Binder design against an SMI1/KNR4 family protein

The target is an SMI1/KNR4 family protein from Microbacterium, possibly a single domain of it: MRADRATGLDAVDHRLRDLPASVRELSGDVTAFDARRAVAETRERQDPIYWVDLEVAADWFLIGDNGQGDEWWLGPRGDVWFLDHTEGERSVSRLQAMHLSVTEWIMTGHLLGAFEQIDEPTDLDVARLRAGMEAISPELTARWPYAPV

The starting design is a 65-residue minibinder: SRRKRALLELMDEFFSNKIEKVDDPERKKKLEEFKRKLMEELAKSPKSYSEIFSEFLDKIRKKMS

Folding the sequences together gives this model.
């Protein structure tokens, strides 16, 4: 039942079990939600005024944001997708495939957070960040929606 | 230490998933032993959270290449 899926802890999908135990601000790009917040935030976005293709969007879970309106979504097959809040109507077709598992996405958040702690990063620091992202997932540096700082 | 323990668990899961995709049983066995030793080493390390994570990724990249 779709209505039952959208209410309370009974609506928690098994795909959400890999989320952190609590909400975590991993980096400037990634705040990762726990399962309870993921369900609550997803439910709030199932308002038909916001989605052109709401029926498809019901199989997606909002698992994070960047604190500026951009969103991280978990797709039906368990991979992570990105939504740029500035790119027009909200539609599943606007989601950008990251080809990351939740684990890989959280790893990337941690890696970026560690880089952000470096005072005046050098070219070597940037090269190490890019190498780390490629170790997580091939071509991740090209797919990531933000430039490294 | 709760943050460090959570990071170690995440790193262990990540590496396990990479190893599961390796087809050669002998290489898989060697990688499991490498992972076990690496995770033990990082657990005892006095280094910072970010240094431990960077070292982990660097060693995996070199080992898996």
């Amino acid at each position: 039942m779709r209505a039952d899926r959208a209410t309370g802890l009974d609506a928690v999908d098994h795909r959400l079990r890999d989320l952190p135990a609590s909400v975590r601000e991993l980096s400037g790009d990634v705040t990762a939600f726990d399962a309870r917040r993921a369900v609550a935030e997803t439910r709030e976005r199932q308002d038909p005024i916001y989605w052109v293709d709401l029926e498809v969007a019901a199989d997606w879970f909002l698992i994070g944001d960047n604190g500026q309106g951009d969103e991280w979504w978990l797709g039906p097959r368990g991979d992570v997708w990105f939504l740029d809040h500035t790119e027009g109507e909200r539609s599943v077709s606007r989601l950008q495939a990251m080809h990351l598992s939740v684990t890989e996405w959280i790893m990337t958040g941690h890696l970026l957070g560690a880089f952000e702690q470096i005072d005046e990063p050098t070219d070597l620091d940037v090269a190490r960040l890019r190498a780390g992202m490629e170790a997580i997932s091939p071509e991740l540096t090209a797919r990531w929606p933000y430039a490294p700082v | 230490s709760r943050r460090k323990r959570a990071l170690l668990e995440l790193m262990d899961e990540f590496f396990s998933n990479k190893i599961e995709k390796v087809d050669d049983p002998e290489r898989k066995k060697k990688l499991e032993e490498f992972k076990r030793k690496l995770m033990e080493e990082l657990a005892k390390s006095p280094k910072s959270y970010s240094e431990i994570f960077s070292e982990f990724l660097d060693k995996i990249r070199k080992k898996m290449s």

The site centers on a helical surface of the target, where nonpolar Ile106, Met107, Leu111 and Ile136 lie among polar residues such as Thr103 and His110. The binder meets it with helices 1 and 3. All structures and binding changes here are computed, and none has been checked by measurement. Each variant edits the current lead, initially the starting design, and is compared with it.

What happens with F56H, in binder helix 3? It is predicted to destabilize the complex greatly. Phe56 rests against target Met107, whereas the variant has no reliable placement. Histidine is smaller and more polar, and probably a poorer partner for a greasy methionine.

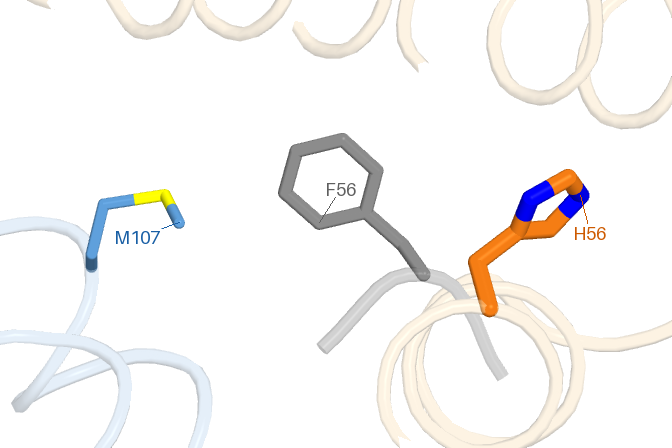
F56H overlaid on the earlier pose, with the old side chain gray, the new one orange and target Met107 blue. Each close-up shows one of several predicted models, with close polar atoms joined by dashes; a bond that most other predictions lack is treated as absent in the text.

How does E13Q fare in helix 1? A large destabilization is predicted. Glu13 hydrogen bonds to target Thr103 but sits near the like-charged target Asp18. Glutamine should relieve that repulsion, yet no clear binding mode emerges, suggesting that the carboxylate gives more than it costs.

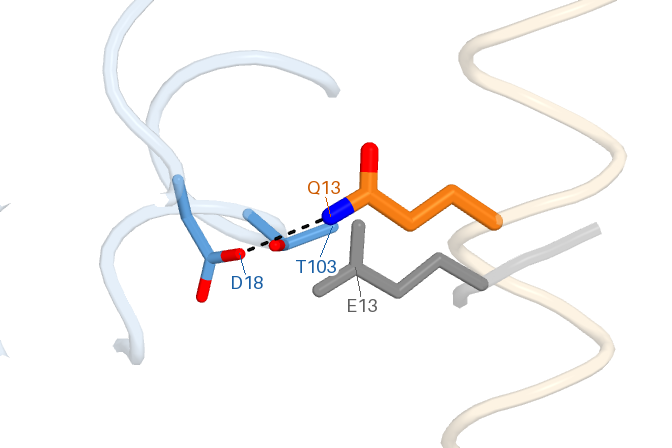
E13Q beside target Asp18 and Thr103.

And F14I, one residue along? This edit is predicted to destabilize the complex sharply. Phe14 lies against target Glu104, Met107 and Ile136. With isoleucine the binder's position becomes uncertain, perhaps because a short, branched side chain cannot span the same surface.

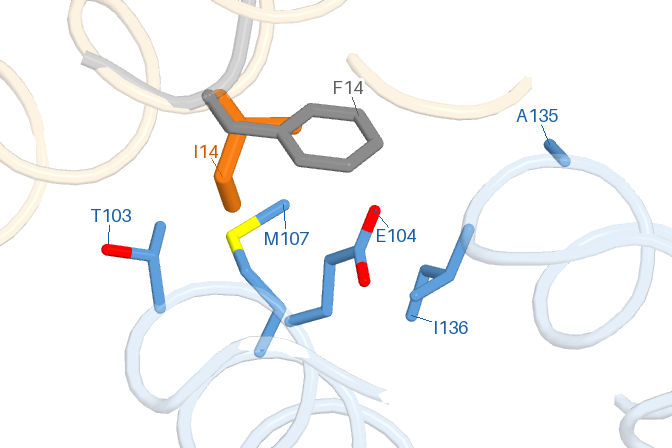
F14I overlaid on the earlier pose, near target Glu104, Met107 and Ile136.

What would Y49N do in helix 3? The prediction is a much less stable complex. Tyr49 hydrogen bonds to target His110, and the variant finds no dependable fit. Asparagine can also form hydrogen bonds, but likely lacks the reach.

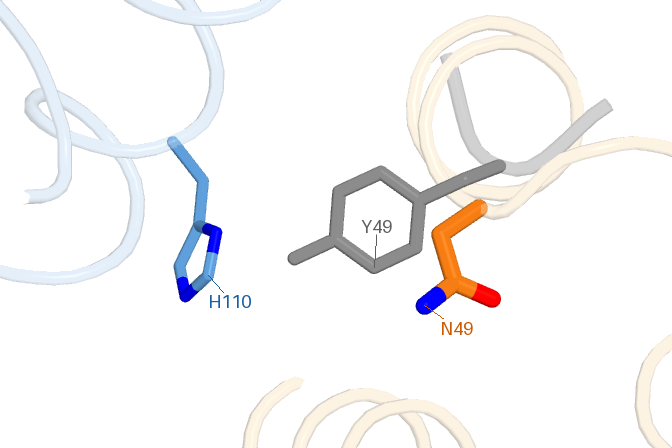
Y49N beside target His110.

Does A6Q, in helix 1, make a difference? It is predicted to destabilize the complex. Ala6 has no lasting contact with the target and the variant cannot be placed with confidence, so contacts do not explain this result.

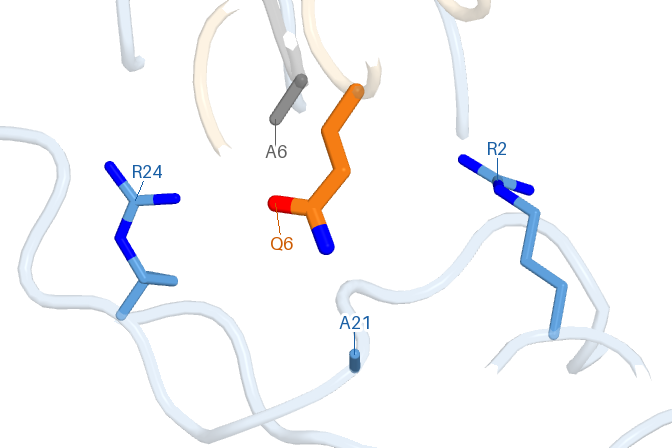
A6Q near target Arg2, Ala21 and Arg24.

What about K18L, farther along that helix? The complex is predicted to be strongly destabilized. Lys18 donates a hydrogen bond to the backbone of target Ile136. A leucine side chain cannot, which may be why the variant's placement is unresolved.

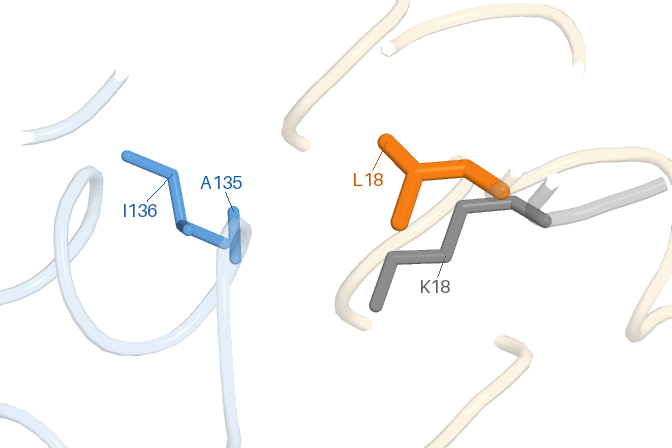
K18L overlaid on the earlier pose, near target Ala135 and Ile136.

How does A6D compare? Predicted stability is essentially unchanged. Where alanine had no steady partner, Asp6 forms a salt bridge with target Arg24. Binder Leu10 also gains target Thr103, but binder Phe56 loses target Met107, and these changes may cancel. The starting design remains the current lead.

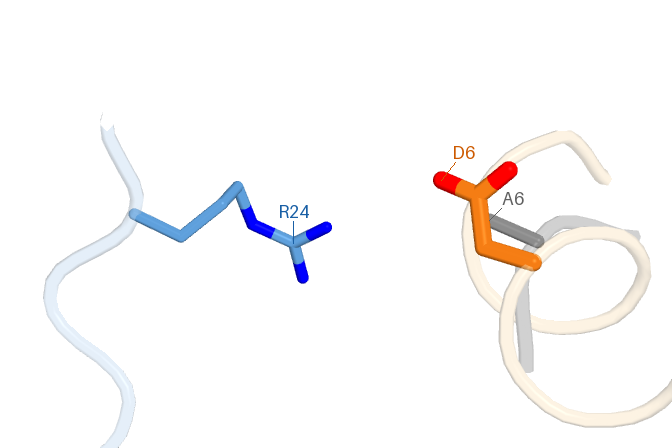
A6D beside target Arg24.

What follows from E13S? It is predicted to destabilize the complex severely, leaving no convincing bound arrangement. Serine may be too short to reach target Thr103, but since glutamine fared poorly too, loss of the charge is the simpler inference.

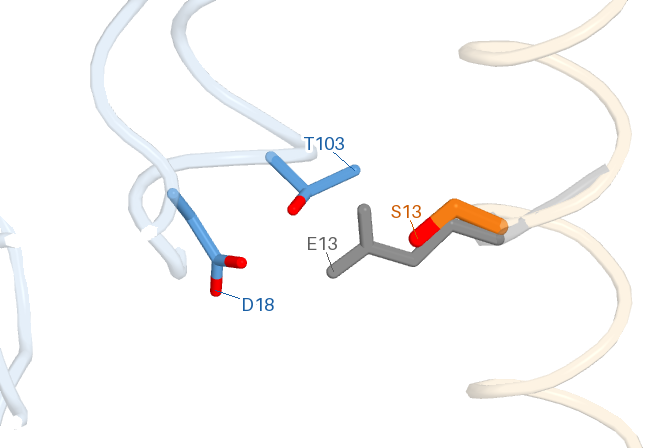
E13S beside target Asp18 and Thr103.

What does S50F do in helix 3? It is predicted to stabilize the complex greatly, and the variant becomes the current lead. Ser50 touched only target Ala114. Phe50 keeps that contact and adds target Leu111, Phe115, Ile118, Asp125, Arg128 and Leu129, while binder Leu7 and Leu10 settle against target His110. The ring appears to fill a largely hydrophobic pocket, shielding surface that little serine left open to water.

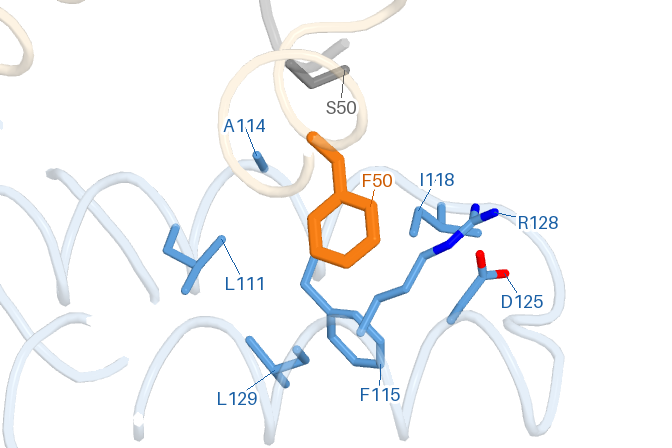
S50F among target Leu111, Ala114, Phe115, Ile118 and Leu129.

What comes of L7Q+F50K, with an edit in each contacting helix? The pair is predicted to destabilize the complex heavily. Leu7 leaned on target His110 and Phe50 occupied the pocket, but the variant has no trustworthy placement. Burying lysine's charge would be costly, though the two effects cannot be separated.

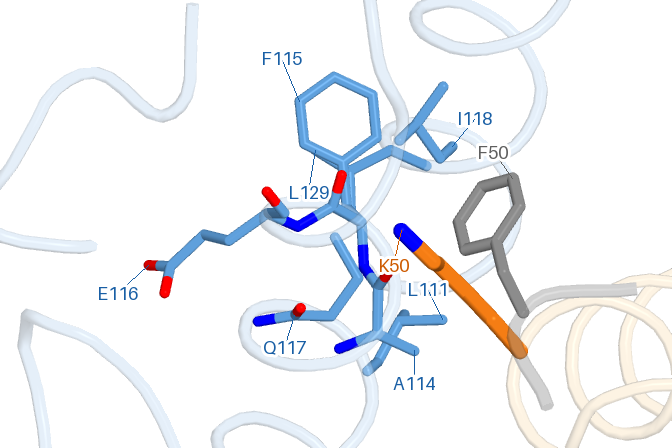
F50K overlaid on the earlier pose, near target Leu111, Phe115, Ile118 and Leu129.

And R2E, a charge reversal at the start of helix 1? Destabilization is predicted, so the current lead stands. Neither Arg2 nor Glu2 holds a steady target contact, which leaves the cause unclear.

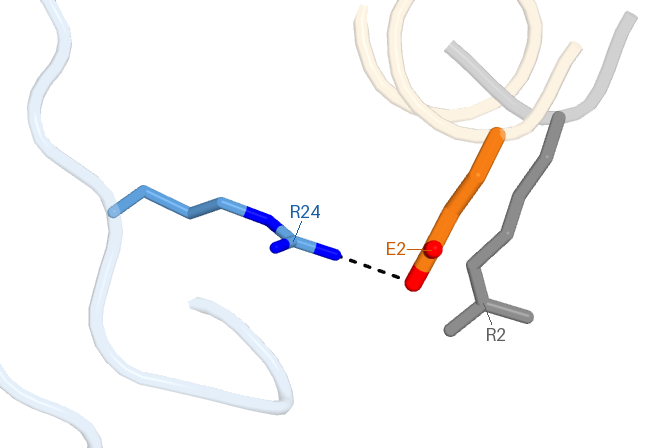
R2E near target Arg24.

What happens with R2E+S54M? Together they are predicted to stabilize the complex, and both pass into the current lead. In helix 3, Ser54 only grazed target Arg128, whereas the longer Met54 lies against it. Binder Glu2 now touches target Pro20 and hydrogen bonds to target Ser22. Binder Glu13 and Glu51 gain salt bridges to target Arg15 and Arg128, respectively. Glu13 also escapes its close approach to target Asp18, while binder Phe50 loses target Asp125. Since R2E alone was unfavorable, methionine probably makes the difference, although S54M is untested by itself.

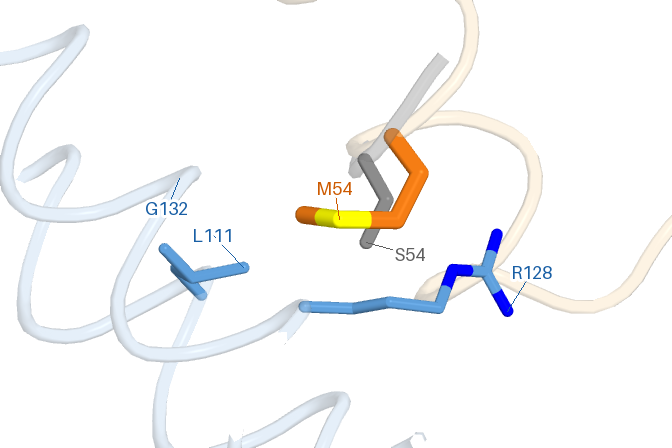
S54M near target Leu111, Arg128 and Gly132.

Does L7I, in helix 1, matter? It is predicted to stabilize the complex and is carried forward. Both isomers touch target His110, and binder Phe53 gains a contact with target Ala114. Branching closer to the backbone may subtly improve how the helices sit.

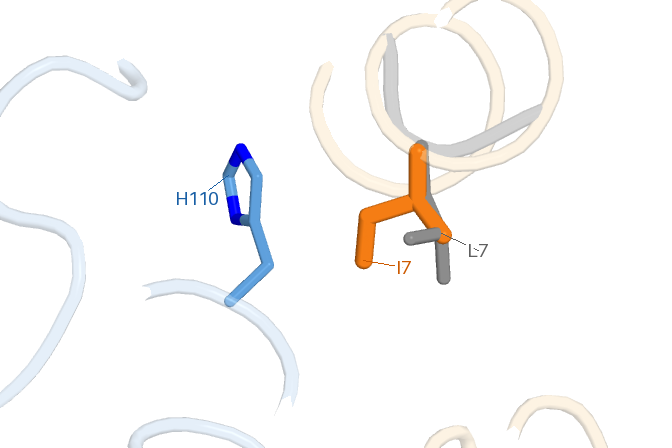
L7I beside target His110.

How about F53R, in helix 3? A large destabilization is predicted. Phe53 covers target Met107, His110, Leu111 and Ala114, and arginine keeps all but Met107. Binder Glu2 also loses its hydrogen bond to target Ser22, and binder Glu13 and Phe50 lose packing against target Thr103 and Arg128, respectively. A charged group probably suits this mostly nonpolar patch poorly.

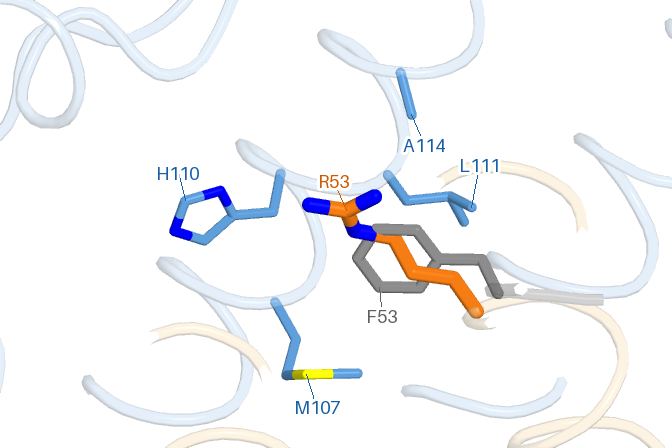
F53R among target Met107, His110, Leu111 and Ala114.

What is the effect of I7M+F56L? The complex is predicted to be greatly destabilized. Met7 still touches target His110, but Leu56 gives up the ring's contact with target Met107. Elsewhere, binder Phe14 and Tyr49 gain contacts, while binder Glu13, Phe53 and Leu57 lose some. The result echoes F56H, though either edit could be responsible.

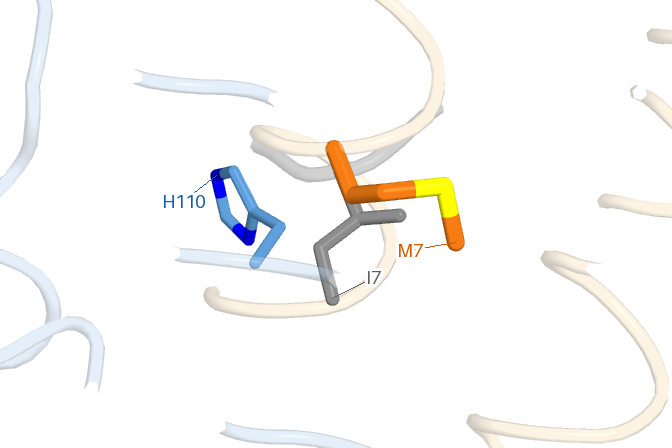
I7M beside target His110.

And R3L+F53K? This pair is predicted to destabilize the complex strongly. In helix 1, Arg3 hydrogen bonds to the backbone of target Ser22 and Glu25 and touches target Val23. Leucine cannot make those bonds, and lysine brings charge to the patch under binder Phe53. Either could explain why no well-defined complex emerges.

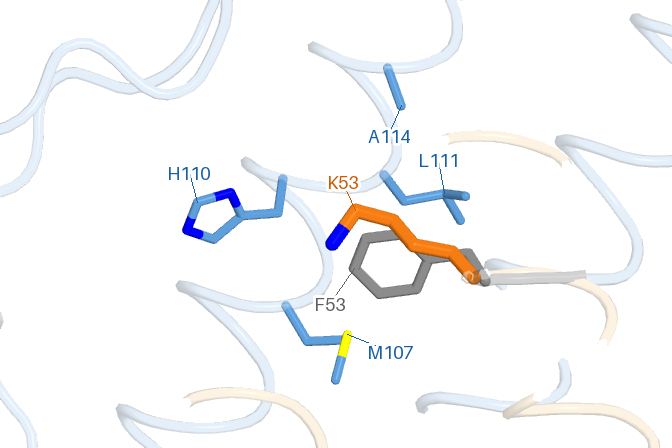
F53K near target Met107, His110, Leu111 and Ala114.

The best design overall carries R2E+L7I+S50F+S54M and is predicted to form a far more stable complex than the start: SERKRAILELMDEFFSNKIEKVDDPERKKKLEEFKRKLMEELAKSPKSYFEIFMEFLDKIRKKMS

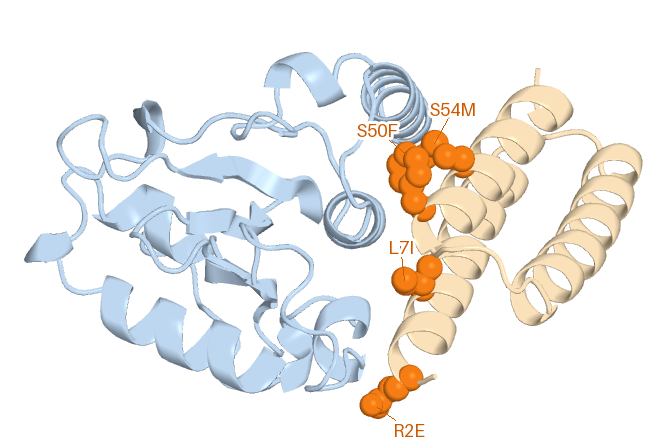
The final complex, with the target pale blue, the binder pale orange and side chains that differ from the start as orange spheres.

What, then, does this target want? The predictions favor a broad hydrophobic face, with binder Phe50 in the pocket by target Phe115 and Ile118, and binder Leu10, Phe14, Phe53, Phe56 and Leu57 around target Met107. They prefer isoleucine at binder position 7 and, alongside Glu2, methionine at 54. Around this core, binder Arg3, Glu13 and Glu51 supply modelled hydrogen bonds or salt bridges.

The predictions disfavor smaller side chains at binder positions 14 and 56, positive charge at 53 and probably 50, and neutral replacements for Glu13. They also favor keeping binder Lys18 and Tyr49, whose replacement was costly in the starting design, although neither holds a steady contact in the final model.